# Fitting a minibinder to a strand edge and a hydrophobic patch on TsaE

The binder covers an exposed β-strand edge, a neighboring hydrophobic patch and a rim of charged side chains on its target, the tRNA threonylcarbamoyladenosine biosynthesis protein TsaE from Actinomycetota.

Target sequence: MKPRSHLVNTTSAAETQALAEAVATVCGPGDLIVLAGEMGAGKTAFAQGFARGLGIDEQVTSPTFTIVREYAGGRLALHHLDMYRLDQLREVLELGVNEMLDEDAVMVVEWGDAVLPALGDQYLEIRLAFGAGDDDRHLELSPRGGPWLARQRVLGDALAVWRTAAPGET

Starting minibinder, 84 residues: RRRRRRRGRSATGSVTVFNFPVDDDGNLEGEAEIIEFGADDEDEAEELAARRERAFERMTEEQQRQYQLEGLRAYAEYRREARR

Structure prediction before any mutation:
Amino acid sequence: MKPRSHLVNTTSAAETQALAEAVATVCGPGDLIVLAGEMGAGKTAFAQGFARGLGIDEQVTSPTFTIVREYAGGRLALHHLDMYRLDQLREVLELGVNEMLDEDAVMVVEWGDAVLPALGDQYLEIRLAFGAGDDDRHLELSPRGGPWLARQRVLGDALAVWRTAAPGET
Amino acid sequence: RRRRRRRGRSATGSVTVFNFPVDDDGNLEGEAEIIEFGADDEDEAEELAARRERAFERMTEEQQRQYQLEGLRAYAEYRREARR
Repeated sequence: MKPRSHLVNTTSAAETQALAEAVATVCGPGDLIVLAGEMGAGKTAFAQGFARGLGIDEQVTSPTFTIVREYAGGRLALHHLDMYRLDQLREVLELGVNEMLDEDAVMVVEWGDAVLPALGDQYLEIRLAFGAGDDDRHLELSPRGGPWLARQRVLGDALAVWRTAAPGET
Repeated sequence: RRRRRRRGRSATGSVTVFNFPVDDDGNLEGEAEIIEFGADDEDEAEELAARRERAFERMTEEQQRQYQLEGLRAYAEYRREARR
């Protein structure tokens, strides 16, 4: 099965949160979400909607310089990490991110480009970018690895409301 | 060397924050901290996060990198212990 990115658009923070809620419905124990985008592109809104989709009632705050925040109380726990300042691949490899995964949780990692190879090969990569309008965002959701490829159609169905016409895929 | 502390009830909807204390000059000080906030403590968790964010913003980039690296090393050990 060939992996395919899902291209979606939102027009407000609330809509980005709703999209993130939908993504949470296809997540299971031990999943890793890798979240990327410029500051202000909507990563916090995504994380808030994602947590809400897991049934977490606590307000998720933007990544701060707290190292990890763990949120309990939902269908799965949310472990939210920020690795933005780590740019040395060896340092991140030595941390053993895959060993941090918990079968009762889903992990969301915010990262810099240089360390992506250290995060393994089984994750959903989500990149947020600014769109044409002030509140418009483009999101590209790229499944990686067999467990995510097996869910690619279910993920696509969950995202259908926000999907843009992909070249050659309509 | 981690220090665990508890700030209220560990109830449904809790937040656990992993943090590393820093001195006024932005250098790592002491041990990583694991702080639990219950559902009734959301404002206190946000207040703590805001104070730490202001401290982080005053750090140099190298200090920020060390903060994240050492904190995540402590977190990795915590997760290994939790598996046992």

The binder's first strand pairs with target Val68 through Ala72. Its first helix rests on target Phe65, and its second crosses target Ile67, Leu95 and Met100. Residues not marked as the target's belong to the binder. All structures and outcomes here are computed predictions, untested by experiment.

## Step 1

Problem: Loop residue Ser14 forms a backbone hydrogen bond with target Ala72, while Ala49 in the first helix grazes target Thr66 and Arg69. Is Ser14Leu/Ala49Leu expected to enhance or reduce affinity?

Solution: It is expected to enhance it, and both mutations enter the running best. Leu14 keeps the backbone bond, Leu49 reaches target Phe65, and Gln68 gains a hydrogen bond to target Thr64. Extra hydrophobic packing may help, though neither mutation is tested alone.

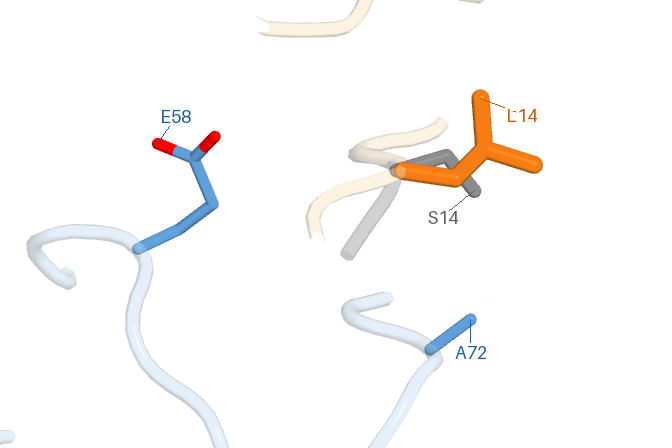
Ser14Leu near target Glu58 and Ala72, with the old side chain gray, the new one orange and target residues blue. Each close-up shows one of several predicted models, with close polar atoms joined by dashes; the text follows the consensus of the predictions, so the two can differ.

## Step 2

Problem: In the first helix, Arg52 brushes target Phe65, and Phe56 lies against target Thr64 and Phe65. I'm deciding whether to order Arg52Val/Phe56Glu. Is it predicted to bind better or worse than the running best?

Solution: Worse; predicted binding drops. Both new residues touch target Phe65. Glu56 forms a salt bridge with target Arg85, but Glu61 loses its own, so aromatic packing is probably sacrificed for little gain.

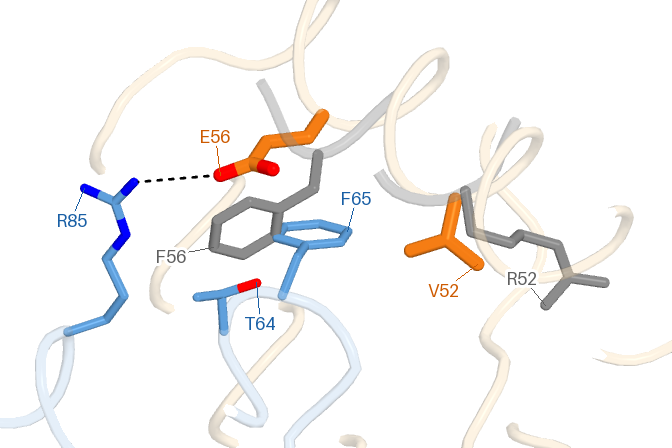
Arg52Val/Phe56Glu with target Thr64, Phe65 and Arg85.

## Step 3

Problem: In the second helix, Leu72 nestles among target Ile67, Met83 and Leu95, and Arg79 forms salt bridges with target Glu70 and Asp102. Is Leu72Glu/Arg79Gln likely to harm binding?

Solution: Yes, the predicted harm is large. No reliable bound arrangement emerges. Burying a carboxylate and removing salt bridges could each be costly.

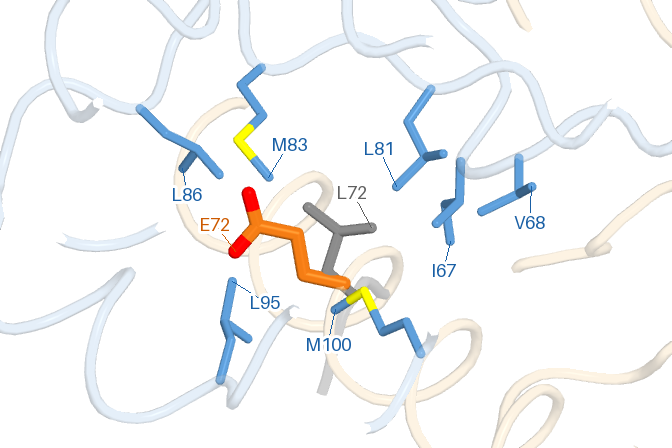
Leu72Glu laid onto the earlier pose, among target Ile67, Met83, Leu95 and Met100.

## Step 4

Problem: Val17 in the first strand contacts target Thr66 and Arg69. Is Val17Leu expected to raise or lower affinity?

Solution: It is expected to lower it. Leu17 retains only target Arg69, and Gln68 loses its bond to target Thr64. Valine's β-branched shape, which favors strands, probably fits better here.

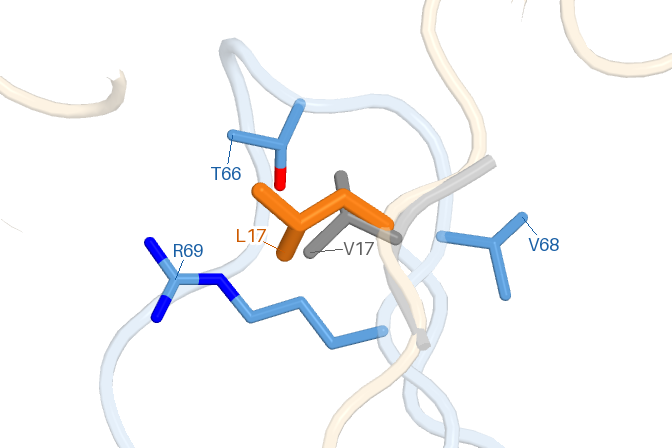
Val17Leu beside target Thr66, Val68 and Arg69.

## Step 5

Problem: Leu14 bonds through its backbone to target Ala72, and Arg73 in the second helix leans on target Leu95. If I order Leu14Ile/Arg73Ile, should I expect better or worse binding?

Solution: Neither; predicted binding is about the same, and the running best stands. Both contacts persist, suggesting that neither needs a particular side chain.

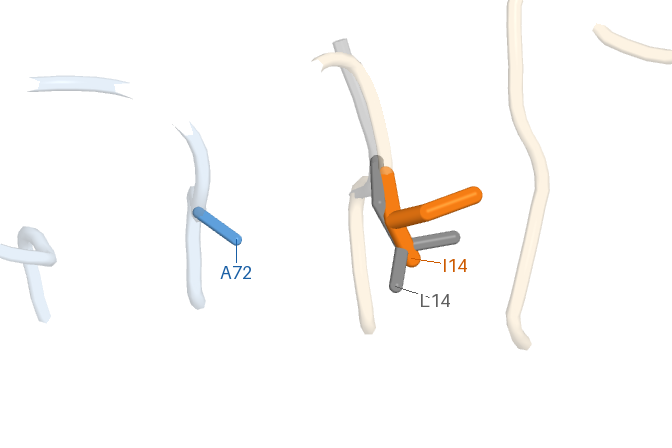
Leu14Ile beside target Ala72.

## Step 6

Problem: Strand residue Thr16 pairs with the backbone of target Glu70. Tyr75 in the second helix touches target Val68 and Met100 and hydrogen-bonds to target Glu70 and His79. Is Thr16Tyr/Tyr75Ile likely to be harmful?

Solution: Yes, predicted binding is far worse. Ile75 keeps the nonpolar contacts but lacks a hydroxyl for the hydrogen bonds. Tyr16 merely rests against target Glu70, and backbone pairing is lost along the strand. Either mutation could be responsible.

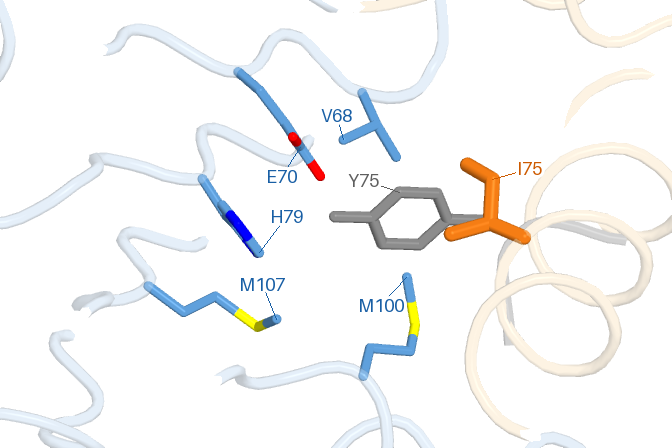
Tyr75Ile with target Val68, Glu70, His79 and Met100.

## Step 7

Problem: Loop residue Thr12 skims target Asp57 and Gly73, Leu49 meets target Phe65, and Tyr75 spans target Val68, Glu70, His79 and Met100. Is Thr12Glu/Leu49Asp/Tyr75Arg expected to enhance or reduce affinity?

Solution: It is expected to reduce it. Glu12 finds no steady partner, while Asp49 and Arg75 form salt bridges with target Arg69 and Glu70, respectively. These apparently fail to repay the packing lost against target Phe65 and Met100.

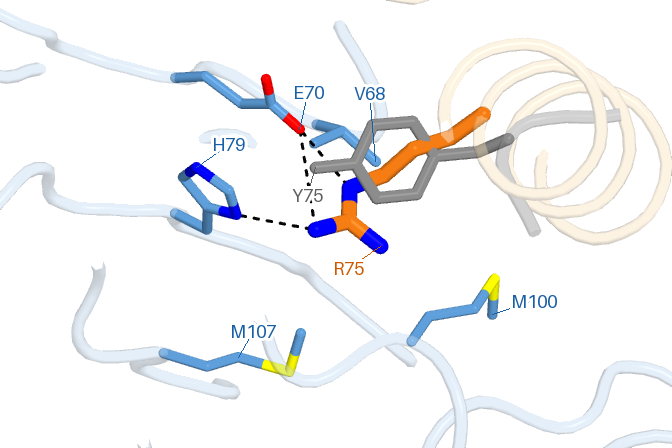
Tyr75Arg with target Val68, Glu70, His79 and Met100.

## Step 8

Problem: Loop residue Ala11 lightly touches target Ala72 and Gly73. In the second helix, Gly71 grazes target Ile67 and Arg73 meets target Leu95. I'm considering Ala11Lys/Gly71Trp/Arg73Lys. Is it predicted to bind better or worse?

Solution: Worse; modelled binding drops. Lys11 has no lasting contact, and Lys73 stays on target Leu95. Trp71 presses against target Ile67 and Val68, while Phe18 loses its backbone bond to the latter. The bulky ring may wedge the strands apart.

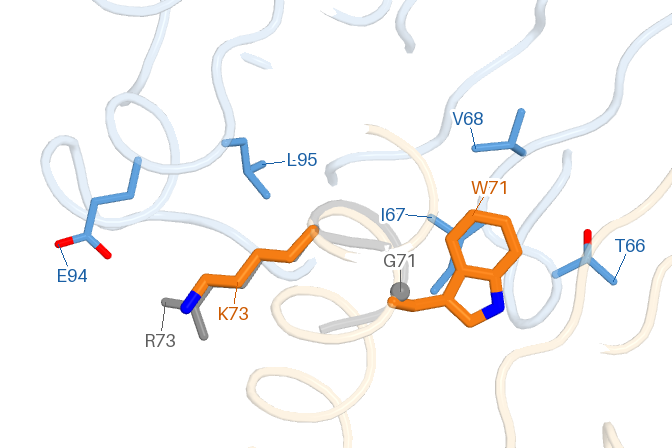
Gly71Trp/Arg73Lys with target Ile67, Val68 and Leu95.

## Step 9

Problem: Arg73 lies against target Leu95. Is Arg73Trp likely to harm binding?

Solution: No, it is predicted to be neutral and is not kept. Trp73 touches target Glu94 as well as Leu95, and Asn19 reaches target Thr66. The position seems tolerant, with little to gain from extra contact.

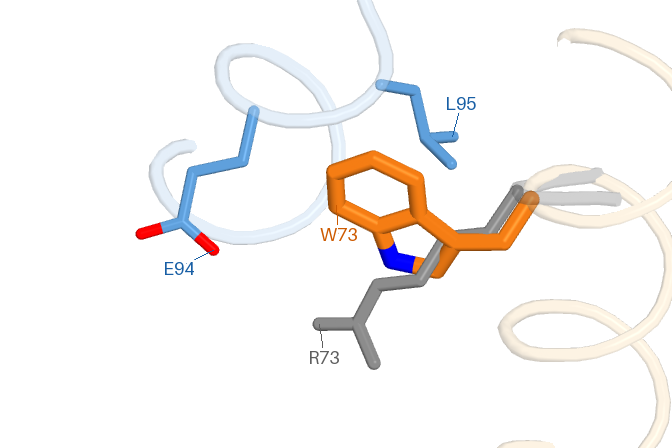
Arg73Trp beside target Glu94 and Leu95.

## Step 10

Problem: Val17 contacts target Thr66 and Arg69, and Ala76 in the second helix sits on target Met100. Is Val17Leu/Ala76Phe expected to raise or lower affinity?

Solution: It is expected to lower it. Phe76 reaches target Leu81, Leu95, Val97, Met100 and Met107, but Tyr75 leaves target Met100, and Leu17 again loses target Thr66. Val17Leu is unfavorable alone, so the effect of Phe76 remains unclear.

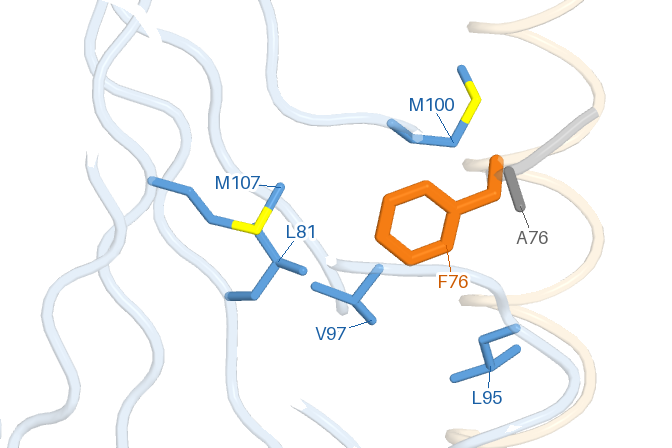
Ala76Phe among target Leu81, Leu95, Val97, Met100 and Met107.

## Step 11

Problem: Phe56 covers target Thr64 and Phe65. In the second helix, Tyr67 touches target Phe65 and Ile67, hydrogen-bonding to the former's backbone, and Arg80 brushes target Glu99. If I order Phe56Tyr/Tyr67Phe/Arg80Ile, should I expect better or worse binding?

Solution: Neither; the prediction is about the same, so nothing is kept. Both rings preserve their packing, Ile80 meets target Glu99, and Gln68 leaves target Leu86. The ring at position 67 may matter more than its hydroxyl.

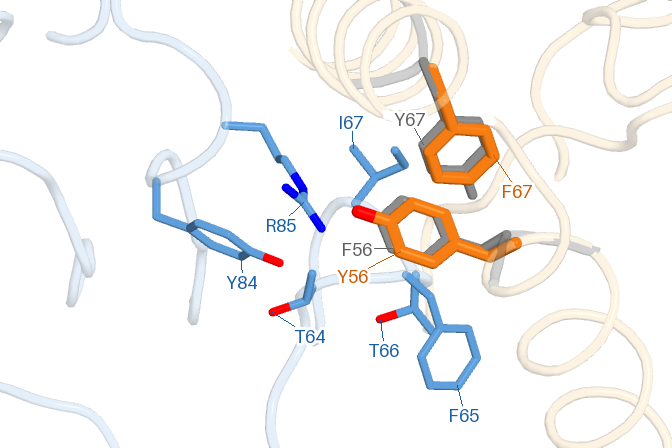
Phe56Tyr/Tyr67Phe with target Thr64, Phe65 and Ile67.

## Step 12

Problem: Leu72 sits among target Ile67, Met83 and Leu95. Is Leu72Val likely to be harmful?

Solution: No, it is predicted to be neutral, and leucine stays. Val72 settles against target Leu86, Leu95 and Met100. Taken with step 3, this suggests that hydrophobicity matters more here than exact size.

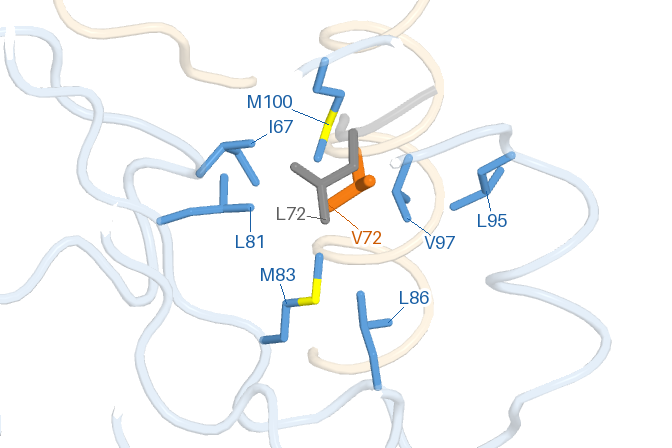
Leu72Val among target Ile67, Met83, Leu86, Leu95 and Met100.

## Step 13

Problem: Ala32 lies in a loop with no stable target contact. Is Ala32Leu expected to enhance or reduce affinity?

Solution: It is expected to enhance it, and joins the running best. Leu32 also has no stable target contact. Asn19 gains target Thr66, but that happens without benefit in step 9, so the contacts do not explain this result.

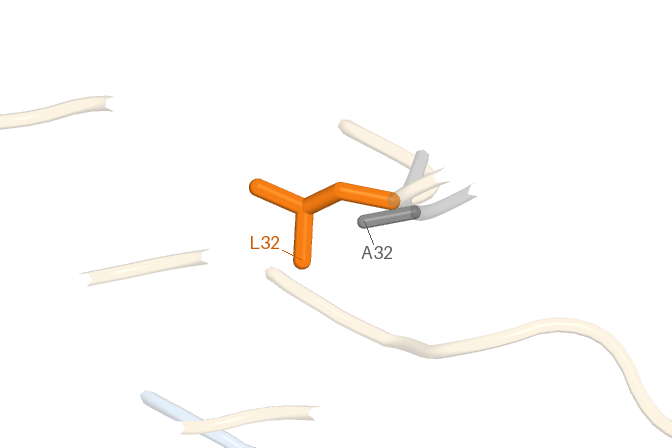
Ala32Leu, with no target residue close enough to draw.

## Step 14

Problem: In the second helix, Arg65 touches target Arg85 and forms a salt bridge with target Glu91, while Arg83 bonds to the backbone of target Glu99. I'm weighing an order for Arg65His/Arg83Leu. Is it predicted to bind better or worse?

Solution: Neither; computed binding is about the same, and both arginines stay. His65 still touches target Arg85 and hydrogen-bonds to target Glu91, while Leu83 meets target Asp102. These substitute contacts may offset the losses.

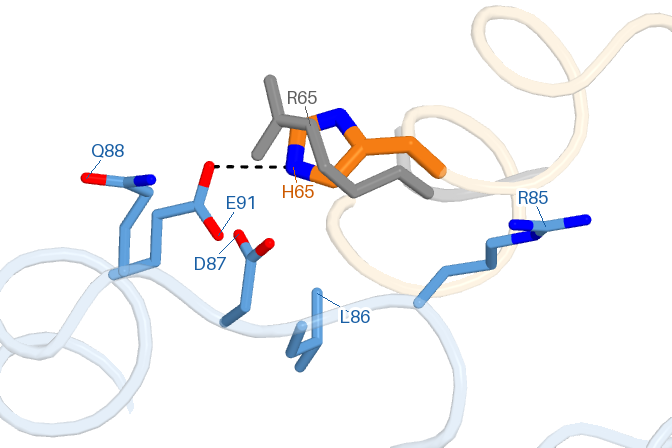
Arg65His near target Arg85 and Glu91.

## Step 15

Problem: Strand residue Phe18 makes backbone bonds with target Ile67 and Val68 and lies over target Val68 and Glu70. Arg73 touches target Leu95. Is Phe18Asn/Arg73Gln likely to harm binding?

Solution: Yes, predicted binding falls sharply. Gln73 keeps its contact, but Asn18 disengages, and Leu14 and Val15 lose target Ala72 and Glu58, respectively. Since position 73 tolerates other mutations, the likelier cause is losing a ring that steadies the strand.

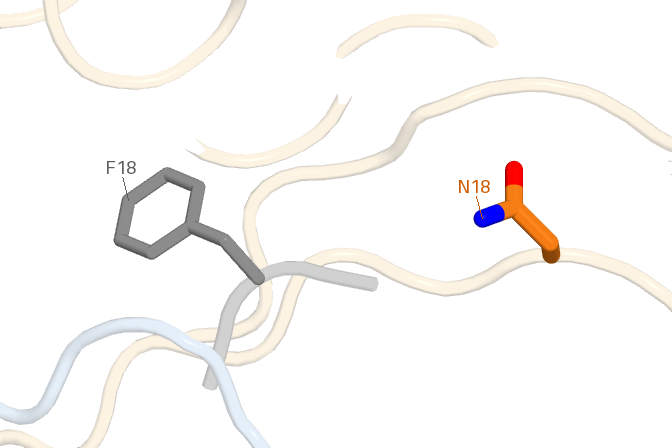
Phe18Asn, with the old binder laid onto the new pose and no target residue close enough to draw.

## Step 16

Problem: On the strand, Thr16 pairs with target Glu70 and Asn19 touches target Thr66. Tyr75 contacts target Val68, Glu70, His79 and Met100. Is Thr16Arg/Asn19Thr/Tyr75Lys expected to raise or lower affinity?

Solution: It is expected to lower it. Arg16 and Lys75 form salt bridges with target Glu70, but Lys75 misses target His79 and Met100, and Thr19 only skims the surface. Again, charge seems a poor substitute for tyrosine, although no mutation is isolated.

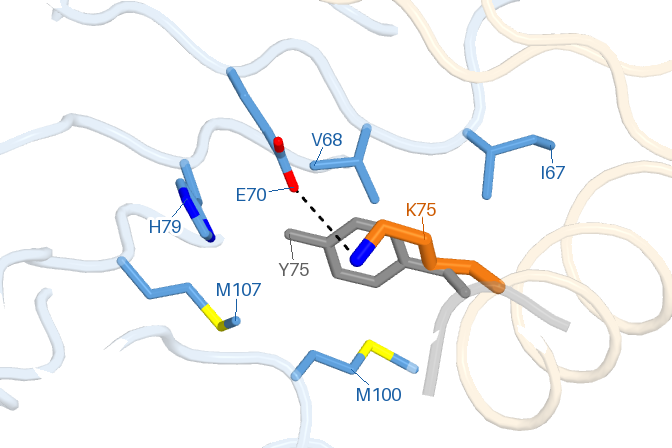
Tyr75Lys with target Val68, Glu70, His79 and Met100.

## Step 17

Problem: In the running best, Phe56 rests on target Phe65. If I order Phe56Trp, should I expect better or worse binding?

Solution: Neither; predicted binding is about the same, and the running best stands. Trp56 adds contact with target Thr64, while Gln68 loses its bond there and its packing against target Arg85. The changes may cancel.

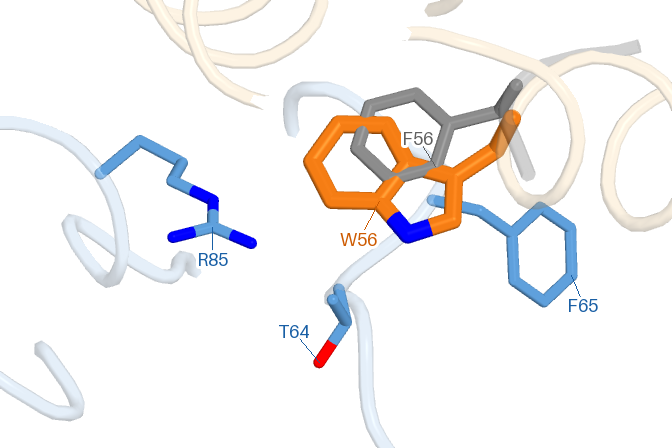
Phe56Trp with target Thr64, Phe65 and Arg85.

## Step 18

Problem: Ala45 in the first helix and Glu61 in the second currently lack steady target contacts, while Phe56 touches target Phe65. Is Ala45Leu/Phe56Trp/Glu61Pro likely to be harmful?

Solution: No, it is predicted to be beneficial, and all three are kept. Trp56 covers target Thr64, Phe65 and Arg85, Pro61 also meets that arginine, and Phe20 reaches target Ile67. Leu45 finds no steady target partner. Phe56Trp alone is neutral, so the gain probably needs one or both companions; proline may stabilize the start of its helix.

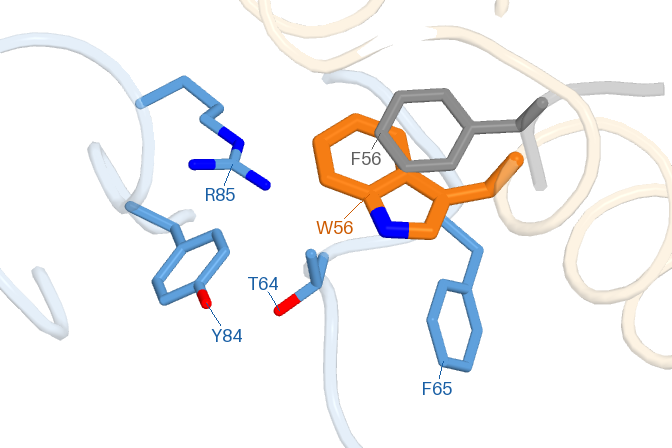
Phe56Trp with target Thr64, Phe65, Tyr84 and Arg85.

## What this target wants

The best design overall comes from step 18 and carries Ser14Leu/Ala32Leu/Ala45Leu/Ala49Leu/Phe56Trp/Glu61Pro. It is predicted to bind far better than the start, with a confidently modelled interface.

Final sequence: RRRRRRRGRSATGLVTVFNFPVDDDGNLEGELEIIEFGADDEDELEELLARRERAWERMTPEQQRQYQLEGLRAYAEYRREARR

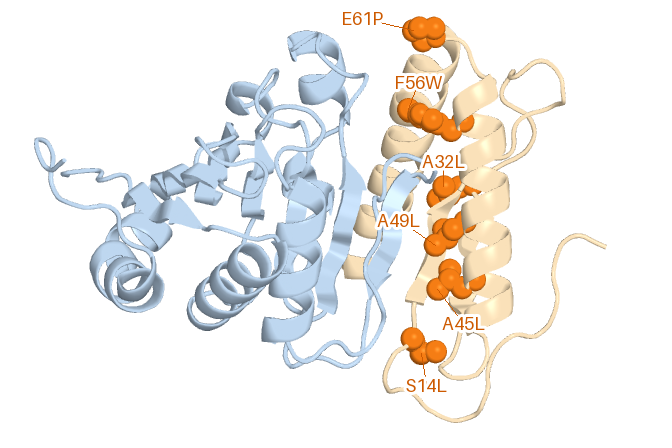
The final complex, target pale blue and binder pale orange, with side chains that differ from the start as orange spheres.

The predictions favor backbone pairing from binder positions 14 to 18 along the target's strand edge, with valine at 17 and phenylalanine at 18. On the second helix, they favor an aliphatic residue at 72 and tyrosine at 75, which packs against target Val68 and Met100 while hydrogen-bonding to target Glu70 and His79. Aromatic rings at 56 and 67 cover target Phe65, with leucine nearby at 49. Gln68 and Arg79 supply polar contacts in every improved design, though neither is tested alone. Leu32 helps for unclear reasons, and Leu45 and Pro61 are supported only in combination.

Positions 65, 73, 80 and 83 appear tolerant. The predictions disfavor leucine at 17 and, judging from combined mutations, acids at 49, 56 or 72, bulk at 71, and loss of the rings at 18 or 75. Above all, they favor preserving strand pairing and hydrophobic packing over trading them for new salt bridges.